Reshaping a nanobody's interface with a tail assembly chaperone

The starting design is a 123-residue nanobody that sits with all three CDR loops against a largely helical surface of its target, a tail assembly chaperone.

Target sequence: MSTITLDSIRAAAEAKYGSLDIELGTETVRLLNPLRLAKANRDALMAVQDRLNDKDDDADQAEMLTEALRLVAESKVKGDKLIKALDGDLALLAEVFESYVKGTQAGEASGSDA

Starting nanobody: EVQLVESGGGVVQPGGSLRLSCAASGFNFRVATMYWYRQAAGIERELIASILISESTKYVDSVKGRFTISRDNSENTMYLQMNSLRAEDTGLYYCAAFPLFNLFGPPEENEYWGQGTLVTVSS

Every structure here is a computational prediction, and every outcome comes from scoring the modelled interface, not from measurement. Numbering runs sequentially along each chain, without an antibody scheme.

In CDR1, the binder's R30 forms a salt bridge with target D58, while T33 and Y35 hydrogen bond to target E98. CDR2 rests against target L90, A91 and E95, with the binder's K58 pairing with that glutamate. CDR3 lays F98, L100, L103 and F104 across a surface that includes the target's P34, L45, M46, F97 and V101.

The first mutant combines F101L and N102M in CDR3, and it scores below the starting design. Originally, F101 hydrogen bonds through its backbone to target Q49, and N102 only grazes target Q49 and V101. The mutant cannot be placed reliably, so its contacts are unknown. Leucine could make the same backbone bond, which suggests a side-chain effect at one position or both. The starting design remains the incumbent, the best so far and the base for the next mutant.

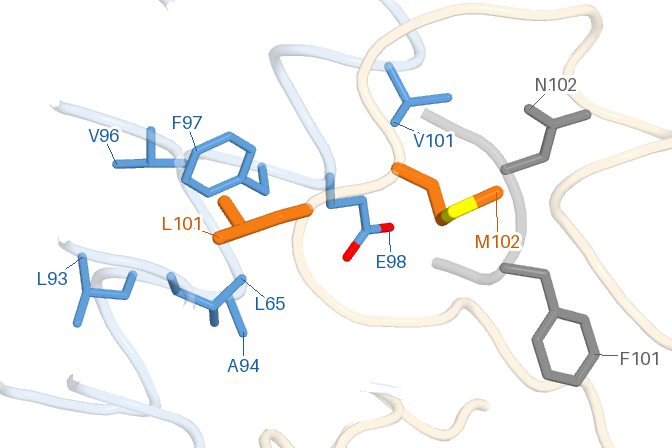
F101L and N102M laid onto the earlier pose near target L65, F97 and V101, with old side chains gray, new ones orange and target residues blue. Each close-up shows one of several predicted models, with close polar atoms joined by dashes; only those that persist from model to model count as bonds in the text.

V31A with F101I is predicted to impair binding. The binder's V31 lies against target Q61, and alanine would have less reach, while isoleucine replaces a flat ring with a branched chain. No dependable pose emerges to show which matters, and both are dropped.

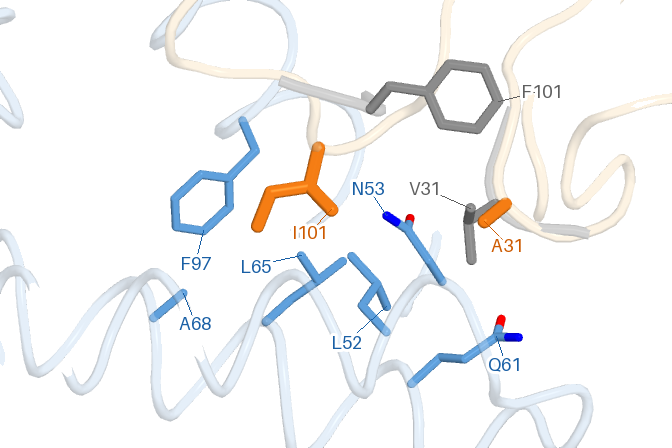
F101I and V31A laid onto the earlier pose, near target L52, Q61, L65 and F97.

The pair I53L and P99E scores far above the incumbent. In CDR2, I53 packed against target L90 and A91, whereas L53 meets A94 as the pose shifts. Position 99 in CDR3 makes no stable contact either way. The binder's N28 gains a hydrogen bond to target N53, and R30 gives up its salt bridge but bonds to the backbone of target L52. Some CDR3 packing is lost. Leucine's different branching may let the nanobody settle better, though P99E could also reshape its loop. Both substitutions are carried forward.

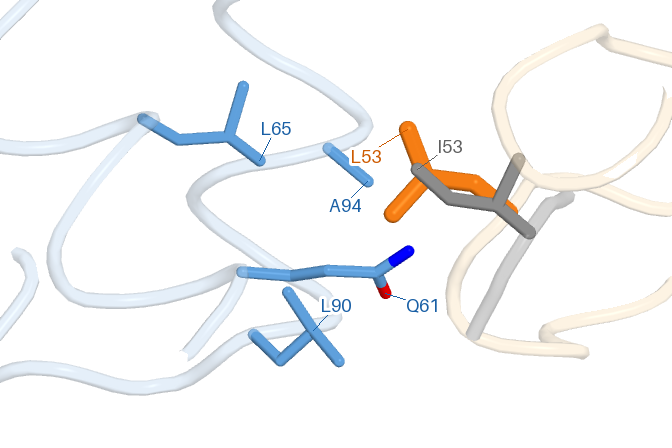
I53L, with the old binder laid onto the new pose, among target Q61, L65, L90 and A94.

R30E and F104T together are predicted to diminish binding sharply. In the incumbent, R30 bonds to the target backbone at L52 and D54, and F104 covers target P34, R42, L45 and M46. The mutant has no trustworthy pose. Glutamate cannot donate arginine's side-chain hydrogen bonds, and threonine seems too small for that largely nonpolar patch, so either could be responsible.

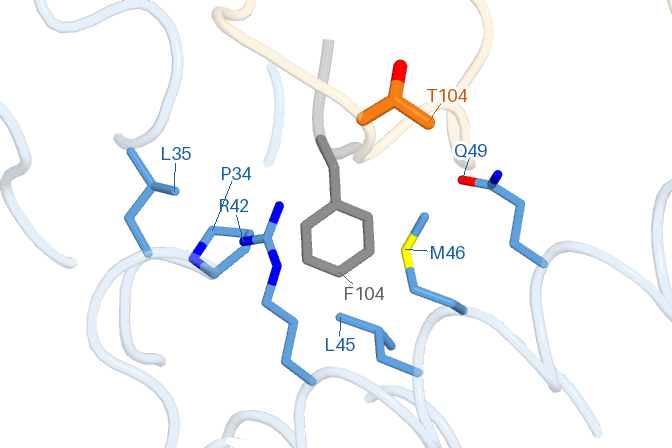
F104T beside target P34, R42, L45 and M46.

With S56T and P107L, the design scores far below the incumbent. Binder position 56 only brushes target A91 before and after. In CDR3, L107 packs against target Q105, which proline hardly reached. Nearby, the binder's L100 trades target V101 for F97, and L103 loses target P34. Proline's rigidity may help hold the loop in shape, although its effect is not isolated here.

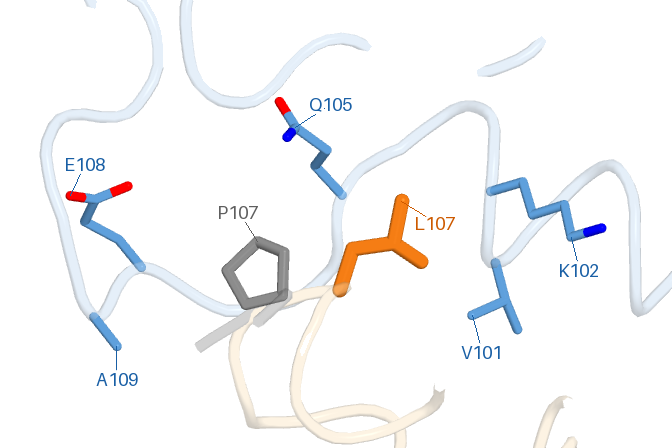
P107L near target V101, K102 and Q105.

V31F plus E108S is predicted to improve binding. By now the binder's V31 only skims target L52, N53 and Q61, and the larger ring packs against L52, Q61 and M64. The pose shifts again: the binder's R30 now bonds to target A59 and Q61, and L53 reaches Q61 too, while the CDR1 bonds to target L52 and N53 go. Binder position 108 has no lasting contact in either form, so better filling by the ring is the likelier explanation. Both substitutions join the incumbent.

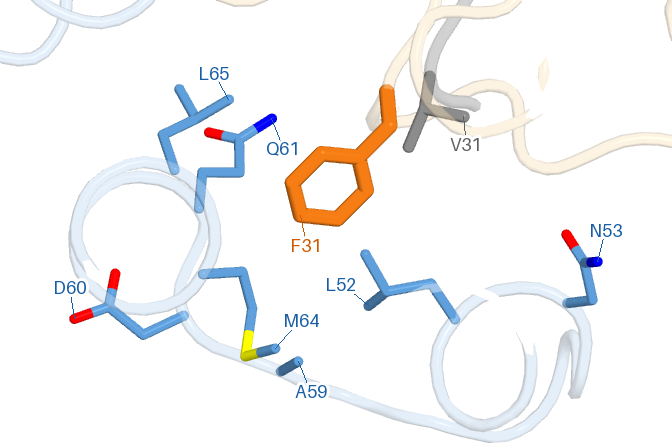
V31F beside target L52, Q61 and M64.

Introducing T33K and L52R is predicted to impair binding severely. The binder's T33 had hydrogen bonded to and packed against target E98, and its L52 had leaned on target E95. Positive charges look like natural partners for these glutamates, yet the mutant finds no convincing placement. Perhaps there is too little room for long, charged side chains so close to the helix.

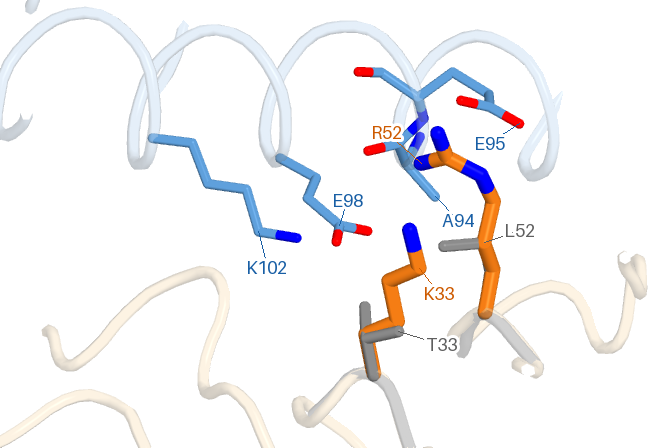
L52R and T33K laid onto the earlier pose, facing target A94, E95, E98 and K102.

The CDR3 mutant F98I with P106E scores above the incumbent. The binder's F98 touched target V101 and K102, and I98 keeps only K102. Position 106 stays peripheral, with the glutamate just brushing target K16. Elsewhere, binder L100 picks up target V101 and binder L52 adds target A94 and E98, though losses include the hydrogen bond from T33. A smaller residue at 98 may let its neighbors seat more closely. Both substitutions are kept.

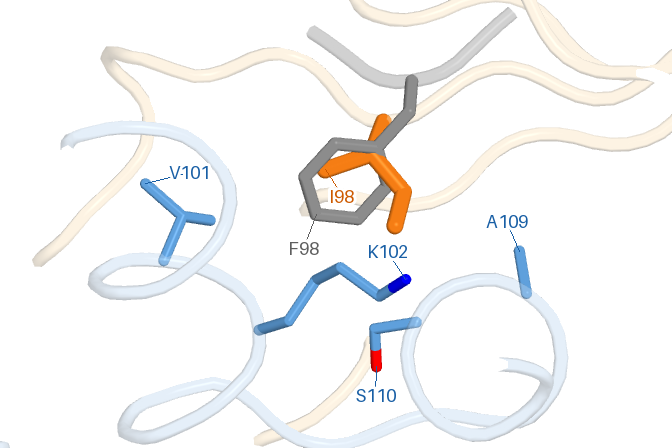
F98I near target V101, K102 and A109.

R30T with E111I scores far below this new incumbent. Threonine retains the binder's backbone bond to target Q61 and packs against it, but loses arginine's bond to the backbone of target A59. In CDR3, E111 had only a glancing contact with target A109, and I111 has nothing steady. A new bond from binder S56 to target E95 does not compensate. Arginine's reach may matter, as might the charge removed at 111.

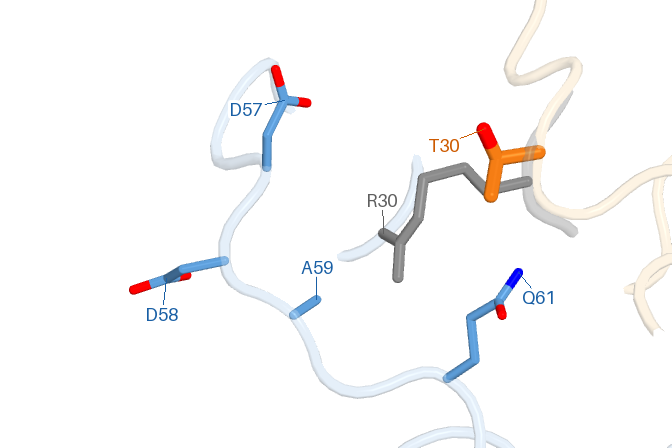
R30T beside target D57, D58, A59 and Q61.

Combining K58R and F101V is predicted to diminish binding greatly. The incumbent's F101 nestles among target V48, Q49, L52, L65, A68 and F97. Valine packs only against L52, with a backbone bond to Q49. Meanwhile, the binder's R58 fails to keep lysine's salt bridge with target E95, despite carrying the same charge. An underfilled hydrophobic pocket and a broken ion pair are both plausible costs.

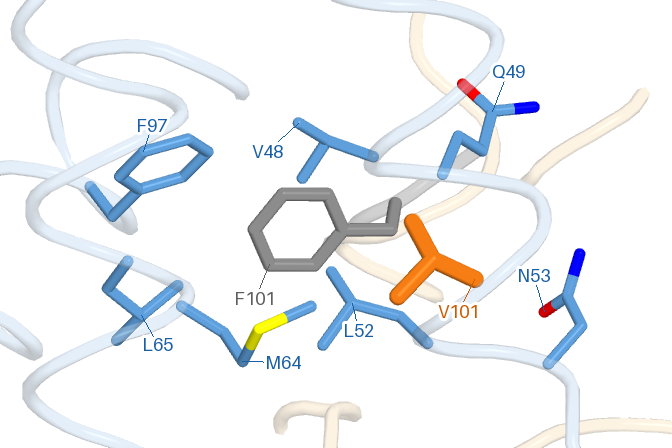
F101V among target V48, Q49, L52, L65 and F97.

The mutant carrying R30G and F101Y also scores far below the incumbent, and its placement is uncertain. Glycine removes the side chain that reached target A59 and makes CDR1 more flexible. Tyrosine keeps the ring at 101 but would bring a hydroxyl into a mostly nonpolar pocket, where it might lack a partner. The two effects cannot be separated.

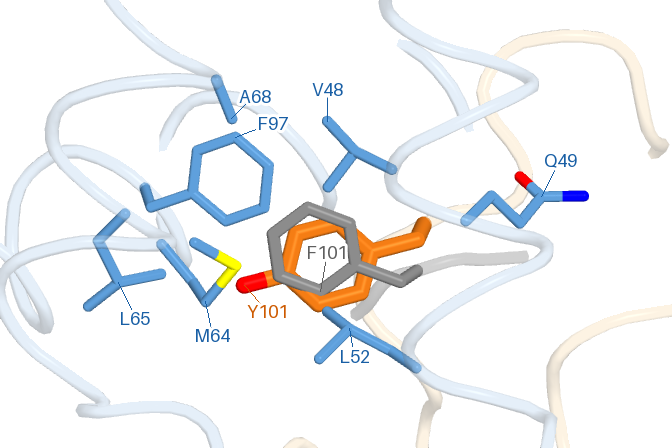
F101Y laid onto the earlier pose, among target V48, L52, L65, A68 and F97.

I98F and P107L are predicted to impair binding heavily. In the incumbent, I98 rests on target K102 and P107 on target K16, but the mutant yields no reliable pose for comparison. Both mutants containing P107L have fared badly, which fits a structural role for proline, though restoring the bulky ring at 98 may contribute here.

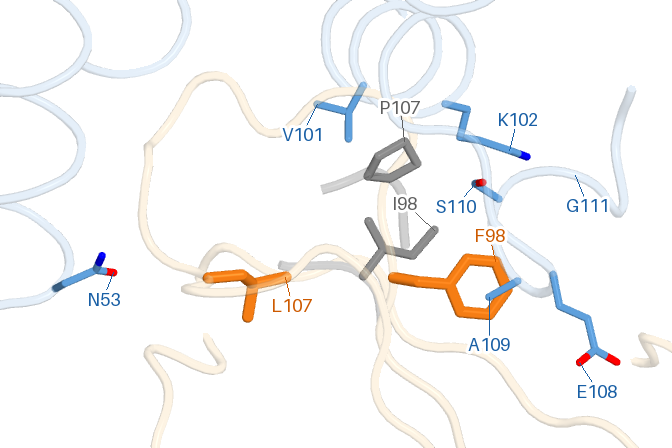
P107L and I98F laid onto the earlier pose, near target V101, K102 and A109.

L103F with E111L scores below the incumbent. The binder's L103 packs against target P34 and L45, and its backbone bonds to Q49 and Q105. Phenylalanine adds packing with target Q49 and F97 but loses the Q105 bond, and binder L53 slips off target L90. Position 111 loses its faint touch on target A109. The extra packing may not repay these losses, or the glutamate at 111 may matter in a way the contacts do not show.

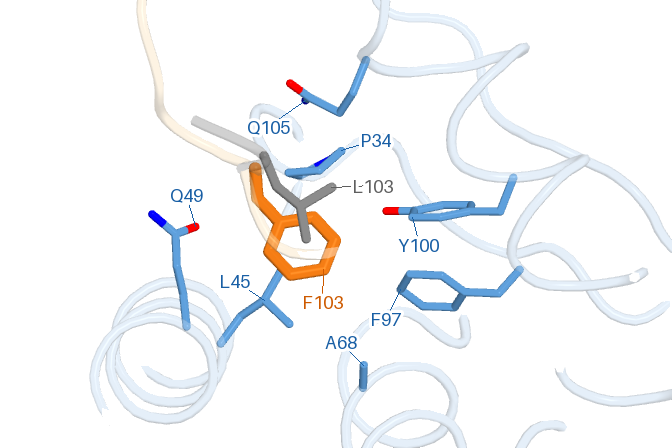
L103F among target P34, L45, Q49, F97 and Q105.

Pairing L53W with F104T is predicted to diminish binding substantially. The binder's L53 fits between target Q61, L65, L90 and A94, a space that tryptophan could overfill. Threonine again removes the ring that covers target P34, R42, L45 and M46. With no credible pose, and F104T already part of another poor mutant, the case against tryptophan remains open.

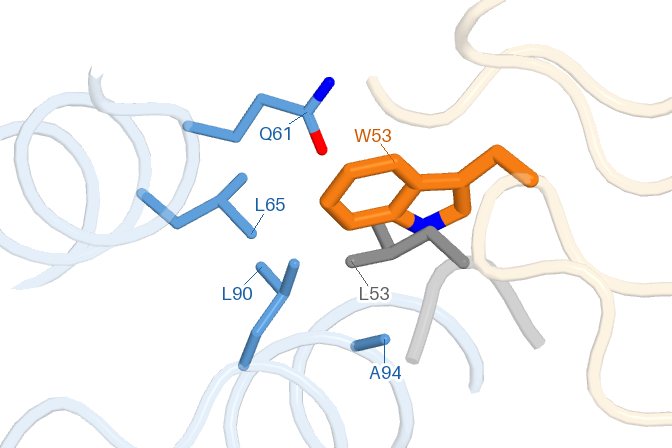
L53W among target Q61, L65, L90 and A94.

In CDR1, F31L with T33N scores far below the incumbent. The binder's F31 had spanned target L52, Q61 and M64, while T33 sat against target E98. The new contacts cannot be modelled with confidence. Leucine offers less surface than the ring, and asparagine lacks threonine's methyl group, so packing could suffer at both sites.

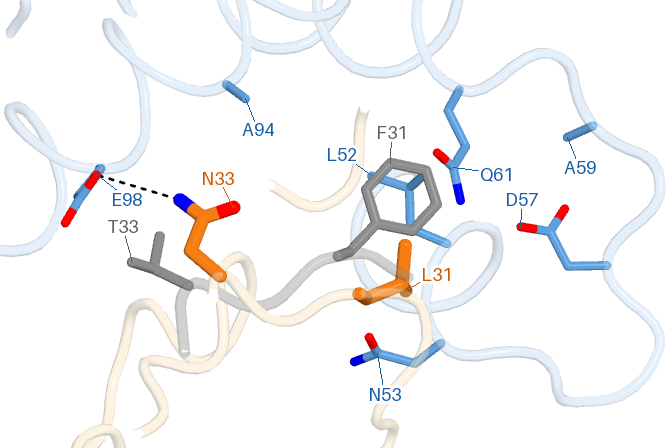
F31L and T33N near target L52, Q61, A94 and E98.

F31V and I98F restore two starting residues and are predicted to impair binding strongly. V31 makes only slight contact where the ring had packed, while F98 regains target V101. Several CDR1 hydrogen bonds form, but the binder's R30 loses target A59 and Q61, and L53 loses target L65. Because the binder still has E106 and S108, this comparison shows that F31, I98 or both matter in their own right.

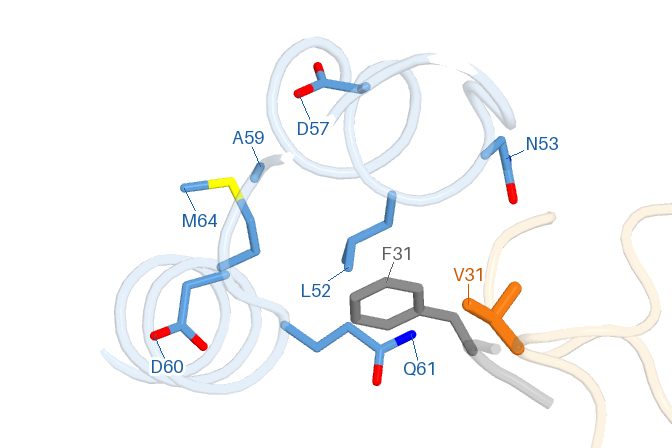
F31V beside target L52, N53, Q61 and M64.

T33K with S108N scores far below the incumbent and gives no well-defined pose. The binder's T33 had packed against target E98, whereas S108 merely skirted target Q105, A106 and G107. Lysine at 33 has now fared badly with two different partners, which hints that crowding outweighs charge attraction there, although it is never tested alone.

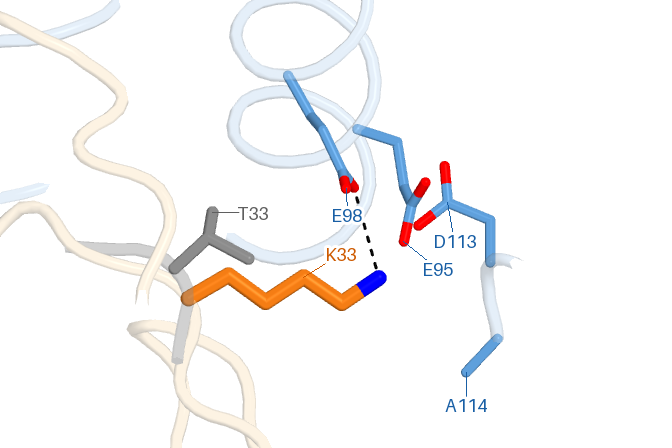
T33K near target E95 and E98.

The best design overall carries V31F, I53L, F98I, P99E, P106E and E108S. It scores far above the starting nanobody, and its interface is predicted with confidence.

Final nanobody: EVQLVESGGGVVQPGGSLRLSCAASGFNFRFATMYWYRQAAGIERELIASILLSESTKYVDSVKGRFTISRDNSENTMYLQMNSLRAEDTGLYYCAAIELFNLFGEPSENEYWGQGTLVTVSS

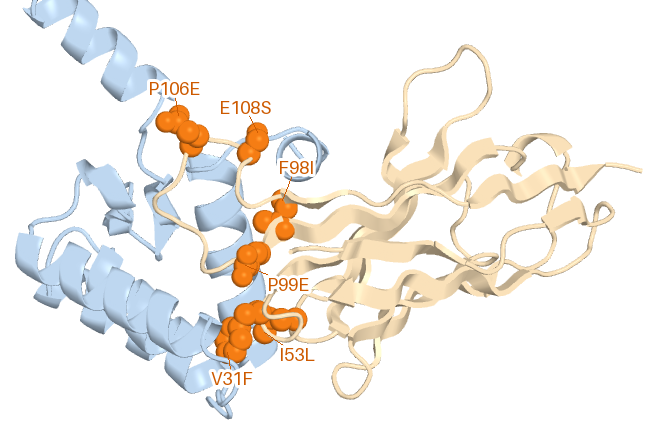
The whole final complex, with the target pale blue, the binder pale orange and side chains that differ from the start as orange spheres.

Against this target, the predictions favor well-sized hydrophobic side chains on all three loops. In CDR3, that means phenylalanine at 101 for the pocket lined by target V48, L52, L65, A68 and F97, with L103 and F104 over the patch around target P34 and L45. Aliphatic I98 and L100 follow the target helix bearing F97, V101 and K102. The other loops are best served by a ring at 31, against target L52, Q61 and M64, and a leucine at 53, between target L65 and A94.

Around this core, the models favor the binder's R30 reaching the backbone of target A59, Y35 bonding to target E98 and K58 pairing with target E95, along with a compact T33 and a rigid P107. Since substitutions came in pairs, the warnings are inferences: avoid shrinking the aromatic anchors, adding a hydroxyl at 101, or placing long positive side chains at binder positions 33 and 52 simply because glutamates lie opposite.